The target is a DUF3081 domain-containing protein from Thalassotalea.

Target sequence: MKLNKHLLVFNHIISHGEHKDGKYWLENLSAWHDLDGYTCFLGYKDLVMTIYFHNRFNFDYQDKQTLEKFHRIIERYELDAHE

Starting nanobody (VHH), numbered sequentially along the chain: QVQLQESGGGLVQAGGSLRLSCAASGRTLSTFTMGWFRQAPGTEREFVAAIHVNNGITYYADSVKGRFTISIDKAKNTVYLQMNSLKPEDTAVYYCAAHETSPGGPARTYWGQGTQVTVSS

A model of the two together, with the target as the first chain:
């Protein structure tokens, strides 16, 4: 899986989201950093995607439907609002 | 709640070694990222090293790479920082930190009280 869109969405949430409880929140997504300055997180409901260095990543979730919805949300995420 | 207690600081000659320990209590560290930070007087706290307990991935600040090693003993719920080839610029209070992310909830970082490391030239 390629991470280009995930990182673009991550940066968007960090830039435009509300910082609360250690996370940046925007609509139904959250984004935050680990203490190491290298590891990034994306959150959706109870799902957490962890993005490590060199294209490594992990998903923690309970329900496969949550993962499927997360993938669709990322794929369809509108970043062209710069216009 | 997680409590972190550092130990192993002290005075050491340049070129020497120290090993810091950070004992955790209250919860096991299996889902945490554990780290070490340091702060010298008049400066901001800076990142030194981190270990992701679940998979063993480590990161180091450029200033300590090759000299410092972070490790964990899961059975003792304790994180270590082995510091070799110490320099006077390594002089600082060293803090242990633990970062946990609850799904759907807050991201929390817990801090220890700090232990002083002084490296004499």
């Amino acid at each position: 899986m390629k991470l280009n869109k995930h990182l673009l969405v991550f940066n968007h949430i960090i830039s435009h989201g509300e910082h609360k409880d250690g996370k940046y929140w925007l609509e139904n997504l959250s984004a935050w950093h680990d203490l190491d300055g290298y590891t990034c997180f994306l959150g959706y409901k109870d799902l957490v995607m962890t993005i490590y260095f060199h294209n490594r990543f992990n998903f923690d979730y309970q329900d496969k439907q949550t993962l499927e919805k997360f993938h669709r949300i990322i794929e369809r995420y509108e970043l062209d609002a710069h216009e | 709640q997680v409590q972190l207690q550092e130990s192993g600081g002290g005075l050491v000659q340049a070129g020497g070694s120290l090993r810091l320990s950070c004992a955790a209590s209250g919860r096991t560290l299996s889902t945490f990222t554990m780290g070490w930070f340091r702060q010298a007087p008049g400066t901001e706290r800076e990142f030194v090293a981190a270990i992701h307990v679940n998979n063993g991935i480590t990161y180091y600040a450029d200033s300590v790479k090759g000299r410092f090693t972070i490790s964990i003993d899961k059975a003792k719920n304790t994180v270590y920082l082995q510091m070799n080839s110490l320099k006077p610029e390594d002089t600082a209070v060293y803090y242990c930190a633990a970062h946990e992310t609850s799904p759907g909830g807050p991201a929390r970082t817990y801090w220890g009280q700090g232990t002083q490391v002084t490296v004499s030239s």

All structures and binding effects here are computational predictions, with no experimental measurements behind them.

The first mutant, N55D in CDR2, is a poorer predicted binder than the starting design. Both asparagine and aspartate hydrogen-bond to target Y52, so the replacement adds a negative charge without adding a contact. The charge may go uncompensated in this setting, though the contacts alone do not explain the loss. The starting design remains the incumbent, the best so far and the basis for the next mutant.

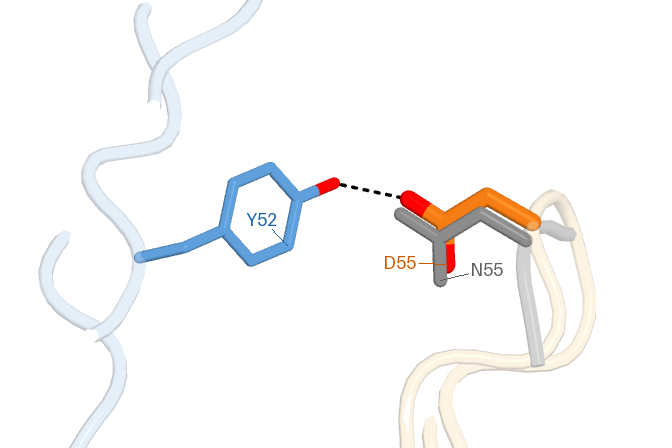
N55D beside target Y52, with the old side chain in gray, the new one in orange and target residues in blue. Here and below, any dashes link polar atoms that lie close in one sampled model; the text follows the consensus of the predictions, so the two can differ.

M34I in CDR1 leaves predicted affinity about the same. Neither methionine nor isoleucine makes steady contact with the target, so this exchange of hydrophobic side chains probably has little bearing on the interface. M34 stays.

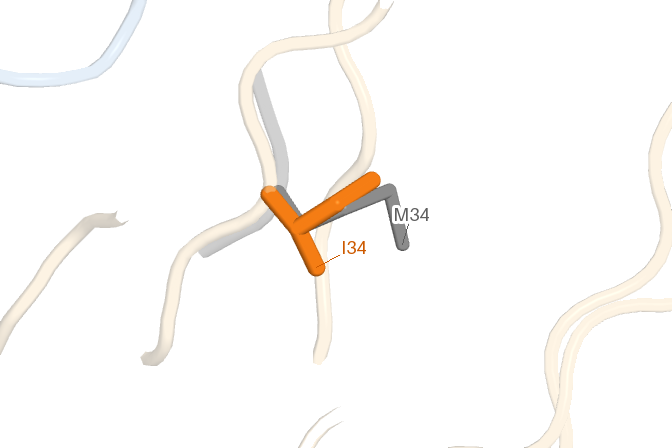
M34I, with no target residue near enough to be drawn.

I57Y+Y59R+P103N+G105N gives a predicted gain. In CDR2, Y57 keeps the isoleucine's contact with target Y52 and also reaches R56. The old Y59 lay against target D36, Y38 and F53 and hydrogen-bonded to the F53 backbone. R59 instead forms salt bridges with D34 and D36, hydrogen-bonds to T39 and rests on Y52, a natural fit for a long, positive side chain at an acidic loop. Binder H52 gives up its bonds to D36 and T39, while binder N54 gains one to target D60.

In CDR3, P103 only leaned on target D46 and V48. N103 lies against W32 and G43 and hydrogen-bonds to S30, the K45 backbone and, through its own backbone, K23. N105 keeps the glycine's backbone bond to target K23. The new bonds at 59 and 103 are plausible sources of the gain, but no replacement is isolated. This mutant becomes the incumbent.

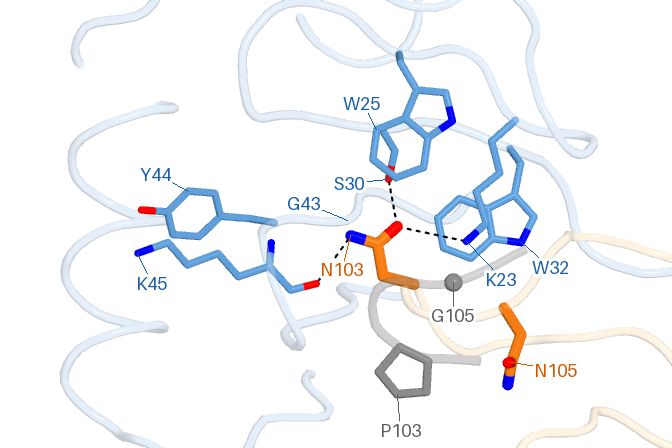
P103N and G105N among target K23, S30, W32, G43 and K45.

With Y57G+R59S+N103F+G104A, predicted affinity falls sharply. The model cannot place the nanobody reliably, so only the old contacts offer clues. Glycine has no ring to lay against target Y52 and R56, serine has no charge for D34 and D36, and phenylalanine cannot make the side-chain hydrogen bonds of N103. Alanine also restricts the backbone where G104 grazed target K23. Any of these could contribute, and none is kept.

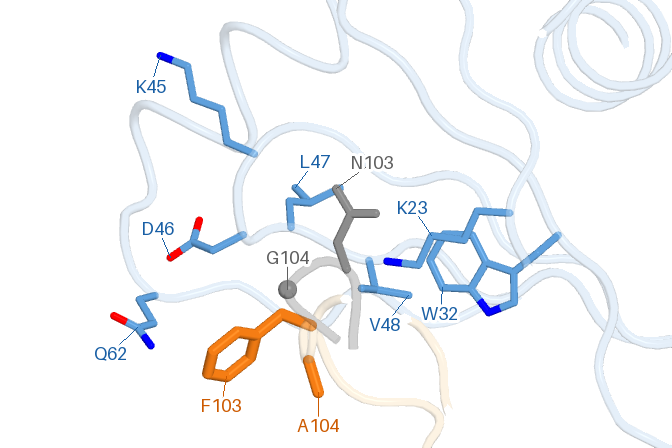
N103F and G104A near target K23, W32, K45, D46 and V48.

G35N+Y57M+E100D ranks far worse than the incumbent. N35 in CDR1 presses on target L35, which the glycine only brushed, and binder T33 and A97 lose their contact with that leucine. M57 holds on to target Y52 but not R56. D100 lacks the backbone hydrogen bond that E100 made to target W32. A polar side chain crowding the leucine is one possible cause, but the effects cannot be separated here. The incumbent stands.

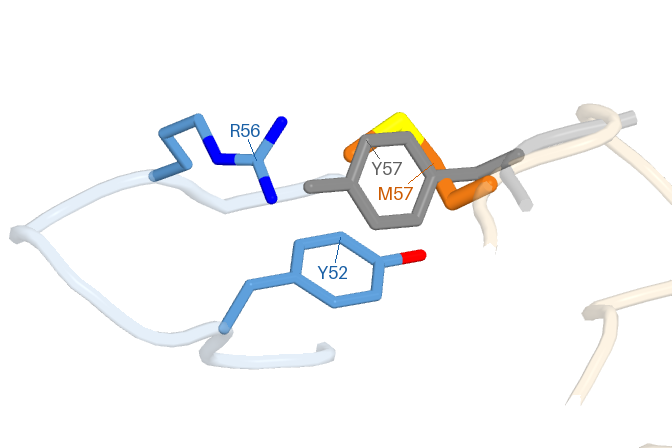
Y57M beside target Y52 and R56.

A97L+T101D+A107D+T109N, all in CDR3, brings a large predicted loss, and no dependable pose emerges. In the incumbent, A97 touches target L35, T109 just skims it, and T101 sits on F41. A107 pairs its backbone with target D21 and tucks against G22, K23 and W32. The replacements may add too much bulk beside L35, or place carboxylates unfavorably against aromatic rings and near D21. All are dropped.

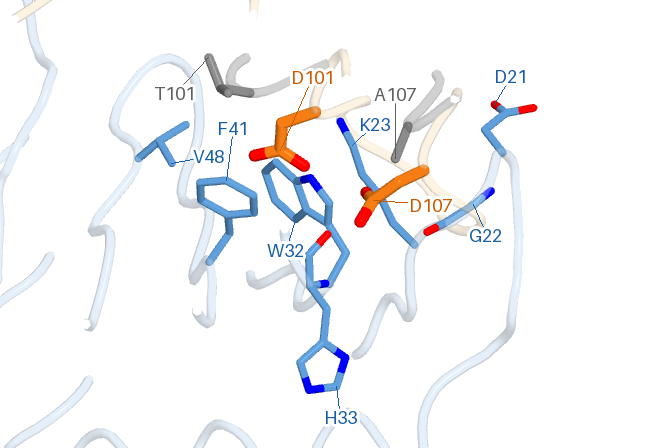
A107D and T101D, laid onto the incumbent's pose, near target D21, G22, K23, W32 and F41.

Y57I+R59Y+N103P is much less likely to bind, by the model. These are returns to the starting residues, leaving only N105 from the earlier set. I57 touches target Y52 and R56 much as the tyrosine did. Y59 goes back to target D36, Y38 and F53, without the salt bridges, and P103 trades the asparagine's hydrogen bonds for contact with D46 and V48. Binder H52 recovers its bonds to target D36 and T39, evidently without making up the difference. G105N alone therefore seems not to account for the earlier gain, and the incumbent is retained.

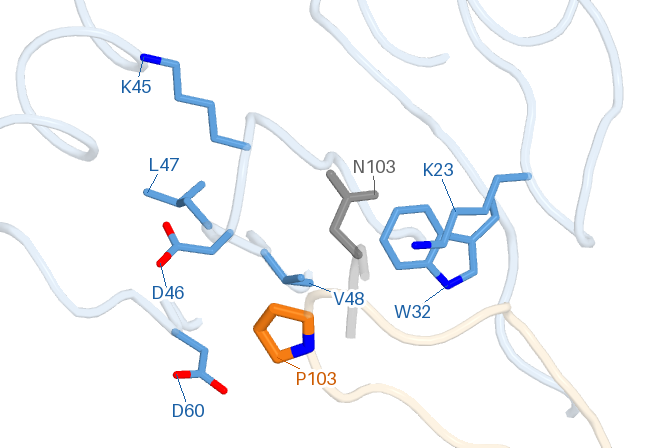
N103P near target K23, W32, K45, D46 and V48.

For R59Y+E100T+N103P, the predicted loss is large. Y59 again lies against target D36, Y38 and F53 in place of the arginine's salt bridges, and P103 again settles on D46 and V48. T100 has no steady contact, whereas the backbone of E100 bonded to target W32. Keeping Y57 is not enough to protect this combination, although the shares of its replacements are unknown. Nothing is carried forward.

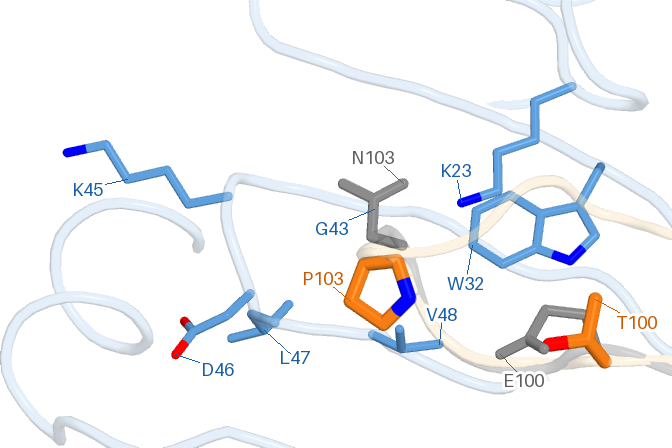
N103P and E100T with target K23, W32, G43, K45, D46 and V48.

Predicted affinity rises with G104N. The glycine only grazed target K23, and the asparagine adds light contact with K45 and D46. A polar amide suits this charged edge, and it may also steady CDR3, but such faint contacts do not fully explain the improvement. The mutant takes over as incumbent.

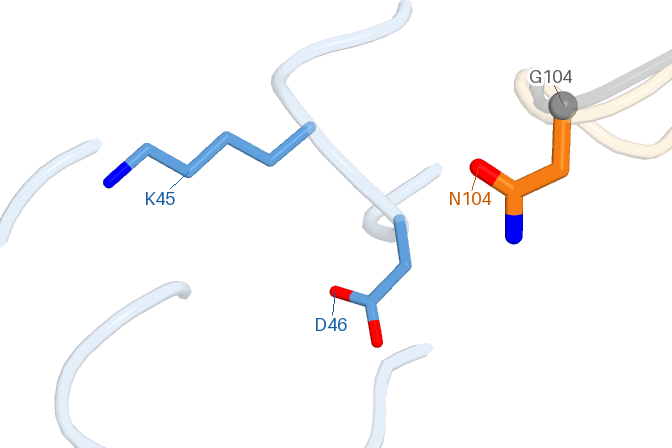
G104N next to target K45 and D46.

E100T on its own ranks far worse. The backbone hydrogen bond to target W32 survives, while binder H52 loses touch with target T50 and binder N55 with N58. The local contacts give no clear reason for so large an effect; the glutamate may help hold CDR3 in shape. This replacement could also have contributed to the loss with R59Y+E100T+N103P. E100 stays.

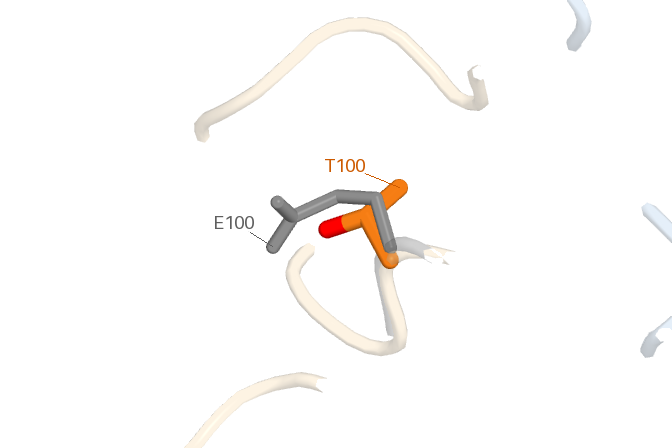
E100T, with no target residue within drawing range.

N55D, now made on the current incumbent, is a better predicted binder. Like the asparagine, D55 hydrogen-bonds to target Y52 and touches N58, and it also fits against Y52 more closely. Neighboring binder N54 moves its hydrogen bond from target D60 to N58 while still touching D60. The same replacement gave a predicted loss in the starting design, so its value appears to depend on its surroundings, perhaps on how CDR2 sits with Y57 and R59 present. D55 joins the incumbent.

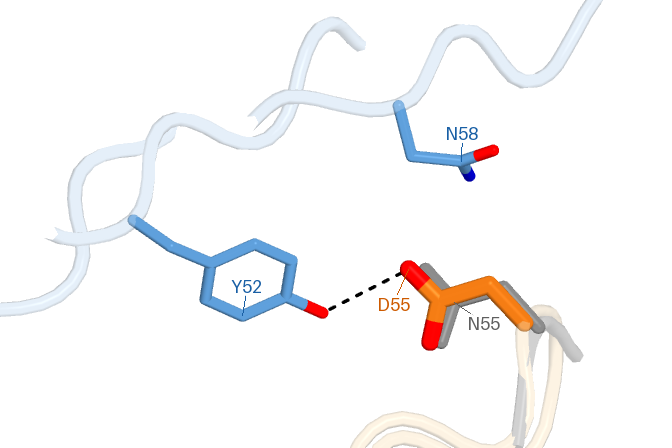
N55D beside target Y52 and N58.

T33S+N54S+H99K ranks better. S33 in CDR1 keeps the threonine's hydrogen bond to target D34 but sheds its packing against D34 and L35. S54 hydrogen-bonds to target D60, where the asparagine had bonded to N58. K99 in CDR3 reproduces the histidine's contacts, bonding to the backbone of target H33 and lying along D34 and L35. Its positive charge may suit this acidic loop, although no salt bridge appears. The replacements are not separated, and they enter the incumbent together.

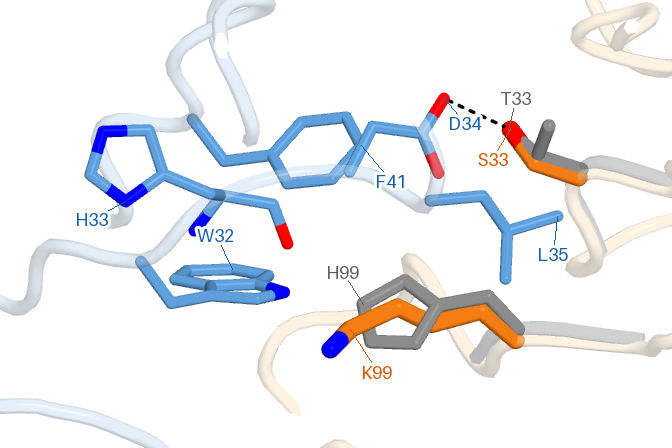
H99K and T33S near target W32, H33, D34, L35 and F41.

Predicted affinity drops steeply with K99D+T101W+S102I+N103F, and the model finds no trustworthy pose. Aspartate puts a negative charge where K99 lay against target D34. Tryptophan needs far more room than T101 occupied on target F41, and isoleucine may disturb the backbone by which S102 bonds to K23. Phenylalanine removes the polar side chain of N103. Repulsion, crowding and lost hydrogen bonds are all possible causes. The incumbent is unchanged.

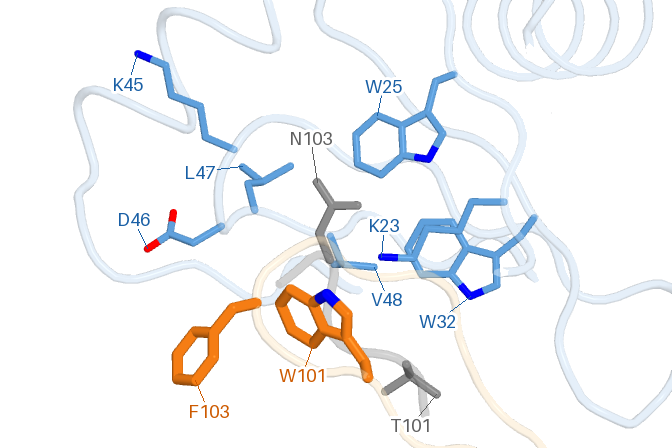
N103F and T101W, overlaid on the incumbent's pose, near target K23, W25, W32, K45 and V48.

T101Q+S102D+N103L is a much poorer predicted binder. Q101 still rests on target F41, and D102 keeps the backbone bond to K23. L103 packs broadly against target W32, G43, Y44, K45, D46 and V48, but the asparagine's hydrogen bonds to K23, S30 and the K45 backbone are gone. This suggests that the site values polar pairing over hydrophobic filling, though the replacements at 101 and 102 may share responsibility. None is adopted.

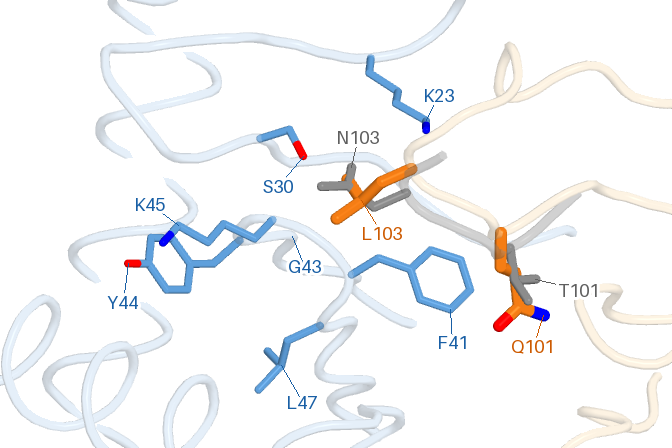
N103L and T101Q among target K23, S30, F41, G43, Y44 and K45.

S54R+R59I+A97G+N104S produces a predicted loss. R54 forms a salt bridge with target D60 in place of the serine's hydrogen bond. I59, however, keeps only the contact with target Y52, giving up the salt bridges to D34 and D36, the bond to T39 and the contact with Y38. G97 scarcely reaches target L35, and S104 only brushes K23 and D46, where N104 now rested on D46. Whatever the new salt bridge contributes seems to be outweighed, and the incumbent holds.

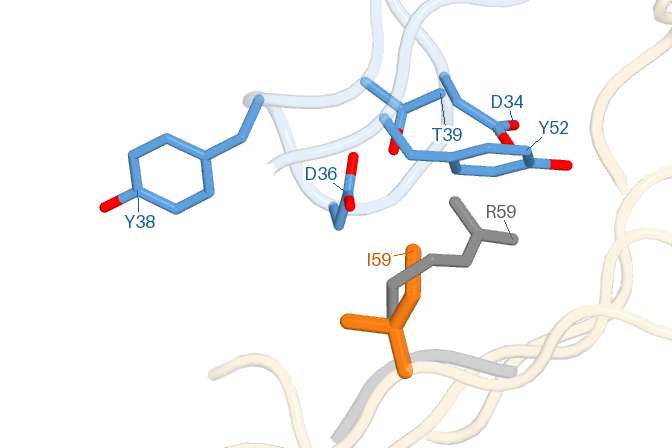
R59I facing target D34, D36, Y38, T39 and Y52.

G35N alone ranks far worse, with no reliable pose. The incumbent's glycine lies just within reach of target L35, which is surrounded by binder F37, F47, A97 and K99. Having no side chain probably leaves the hollow that the leucine occupies, and asparagine would push a polar group into it. This may also explain the loss with G35N+Y57M+E100D. G35 is retained.

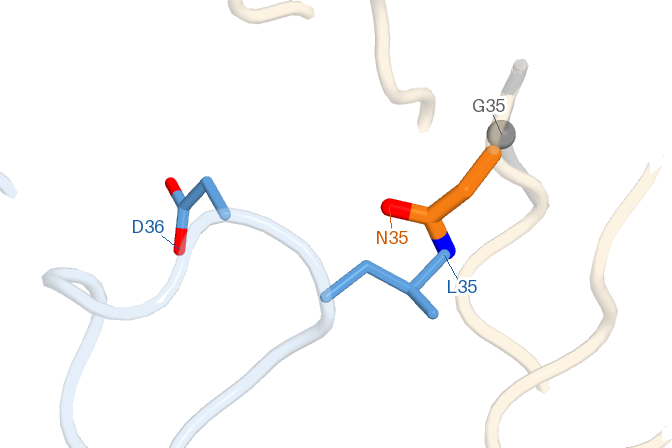
G35N, placed on the incumbent's pose, beside target L35 and D36.

With S102G, the nanobody is far less likely to bind, by the model. The serine's backbone hydrogen-bonds to target K23, whereas the glycine's bonds to D34, on a different part of the site. In CDR2, S54 loses its bond to target D60, and D55 no longer nestles against Y52 and N58. Glycine's flexibility may let CDR3 rearrange and the nanobody shift, so even a residue that binds through its backbone can need its side chain. S102 stays.

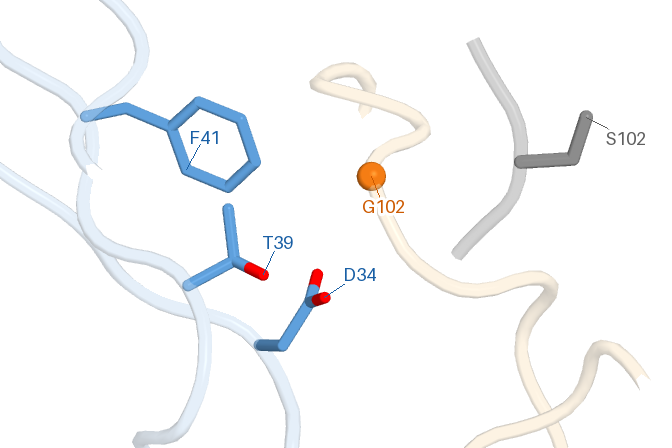
S102G near target D34, T39 and F41, with the old binder laid onto the new pose.

G35Y gives a large predicted loss, and the model cannot settle on a binding mode. A tyrosine ring would probably take up the room that glycine leaves for target L35. Since asparagine fares similarly, lack of space is the simplest explanation for both. The replacement is discarded.

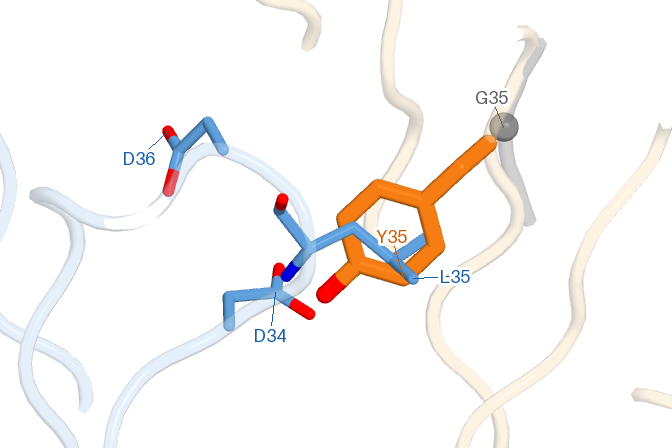
G35Y, superimposed on the incumbent's pose, near target D34, L35 and D36.

The best design overall is the last incumbent, carrying T33S+N54S+N55D+I57Y+Y59R+H99K+P103N+G104N+G105N. It ranks far better than the starting nanobody, and its interface is predicted with confidence.

Final sequence: QVQLQESGGGLVQAGGSLRLSCAASGRTLSTFSMGWFRQAPGTEREFVAAIHVSDGYTRYADSVKGRFTISIDKAKNTVYLQMNSLKPEDTAVYYCAAKETSNNNPARTYWGQGTQVTVSS

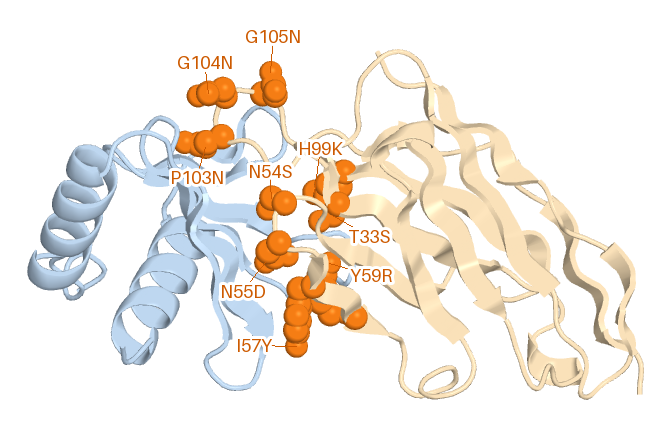
The final complex, with the target in pale blue, the binder in pale orange and side chains that differ from the start as orange spheres.

The predictions favor a binder that meets the target's D34–L35–D36 loop with positive charge for the aspartates and room for the leucine. Binder R59 supplies the salt bridges, with K99 alongside and S33 hydrogen-bonding to D34. G35 leaves space for L35, while F37, F47 and A97 provide its hydrophobic surroundings.

In CDR3, the favored residue at 103 is asparagine, which can hydrogen-bond to target K23, S30 and the K45 backbone. E100, S102 and N104 are each supported by a single replacement, and small side chains at 101 and 107 sit against target F41 and W32. In CDR2, Y57 covers target Y52 and R56, S54 bonds to D60, and aspartate at 55 is favored only in the remodelled interface.

The predictions argue against a side chain at 35, threonine at 100 and glycine at 102. They also disfavor removing the charge at 59, putting proline or a hydrophobic residue at 103, and placing acidic residues at 99, 101 or 107, although that evidence comes only from combined replacements.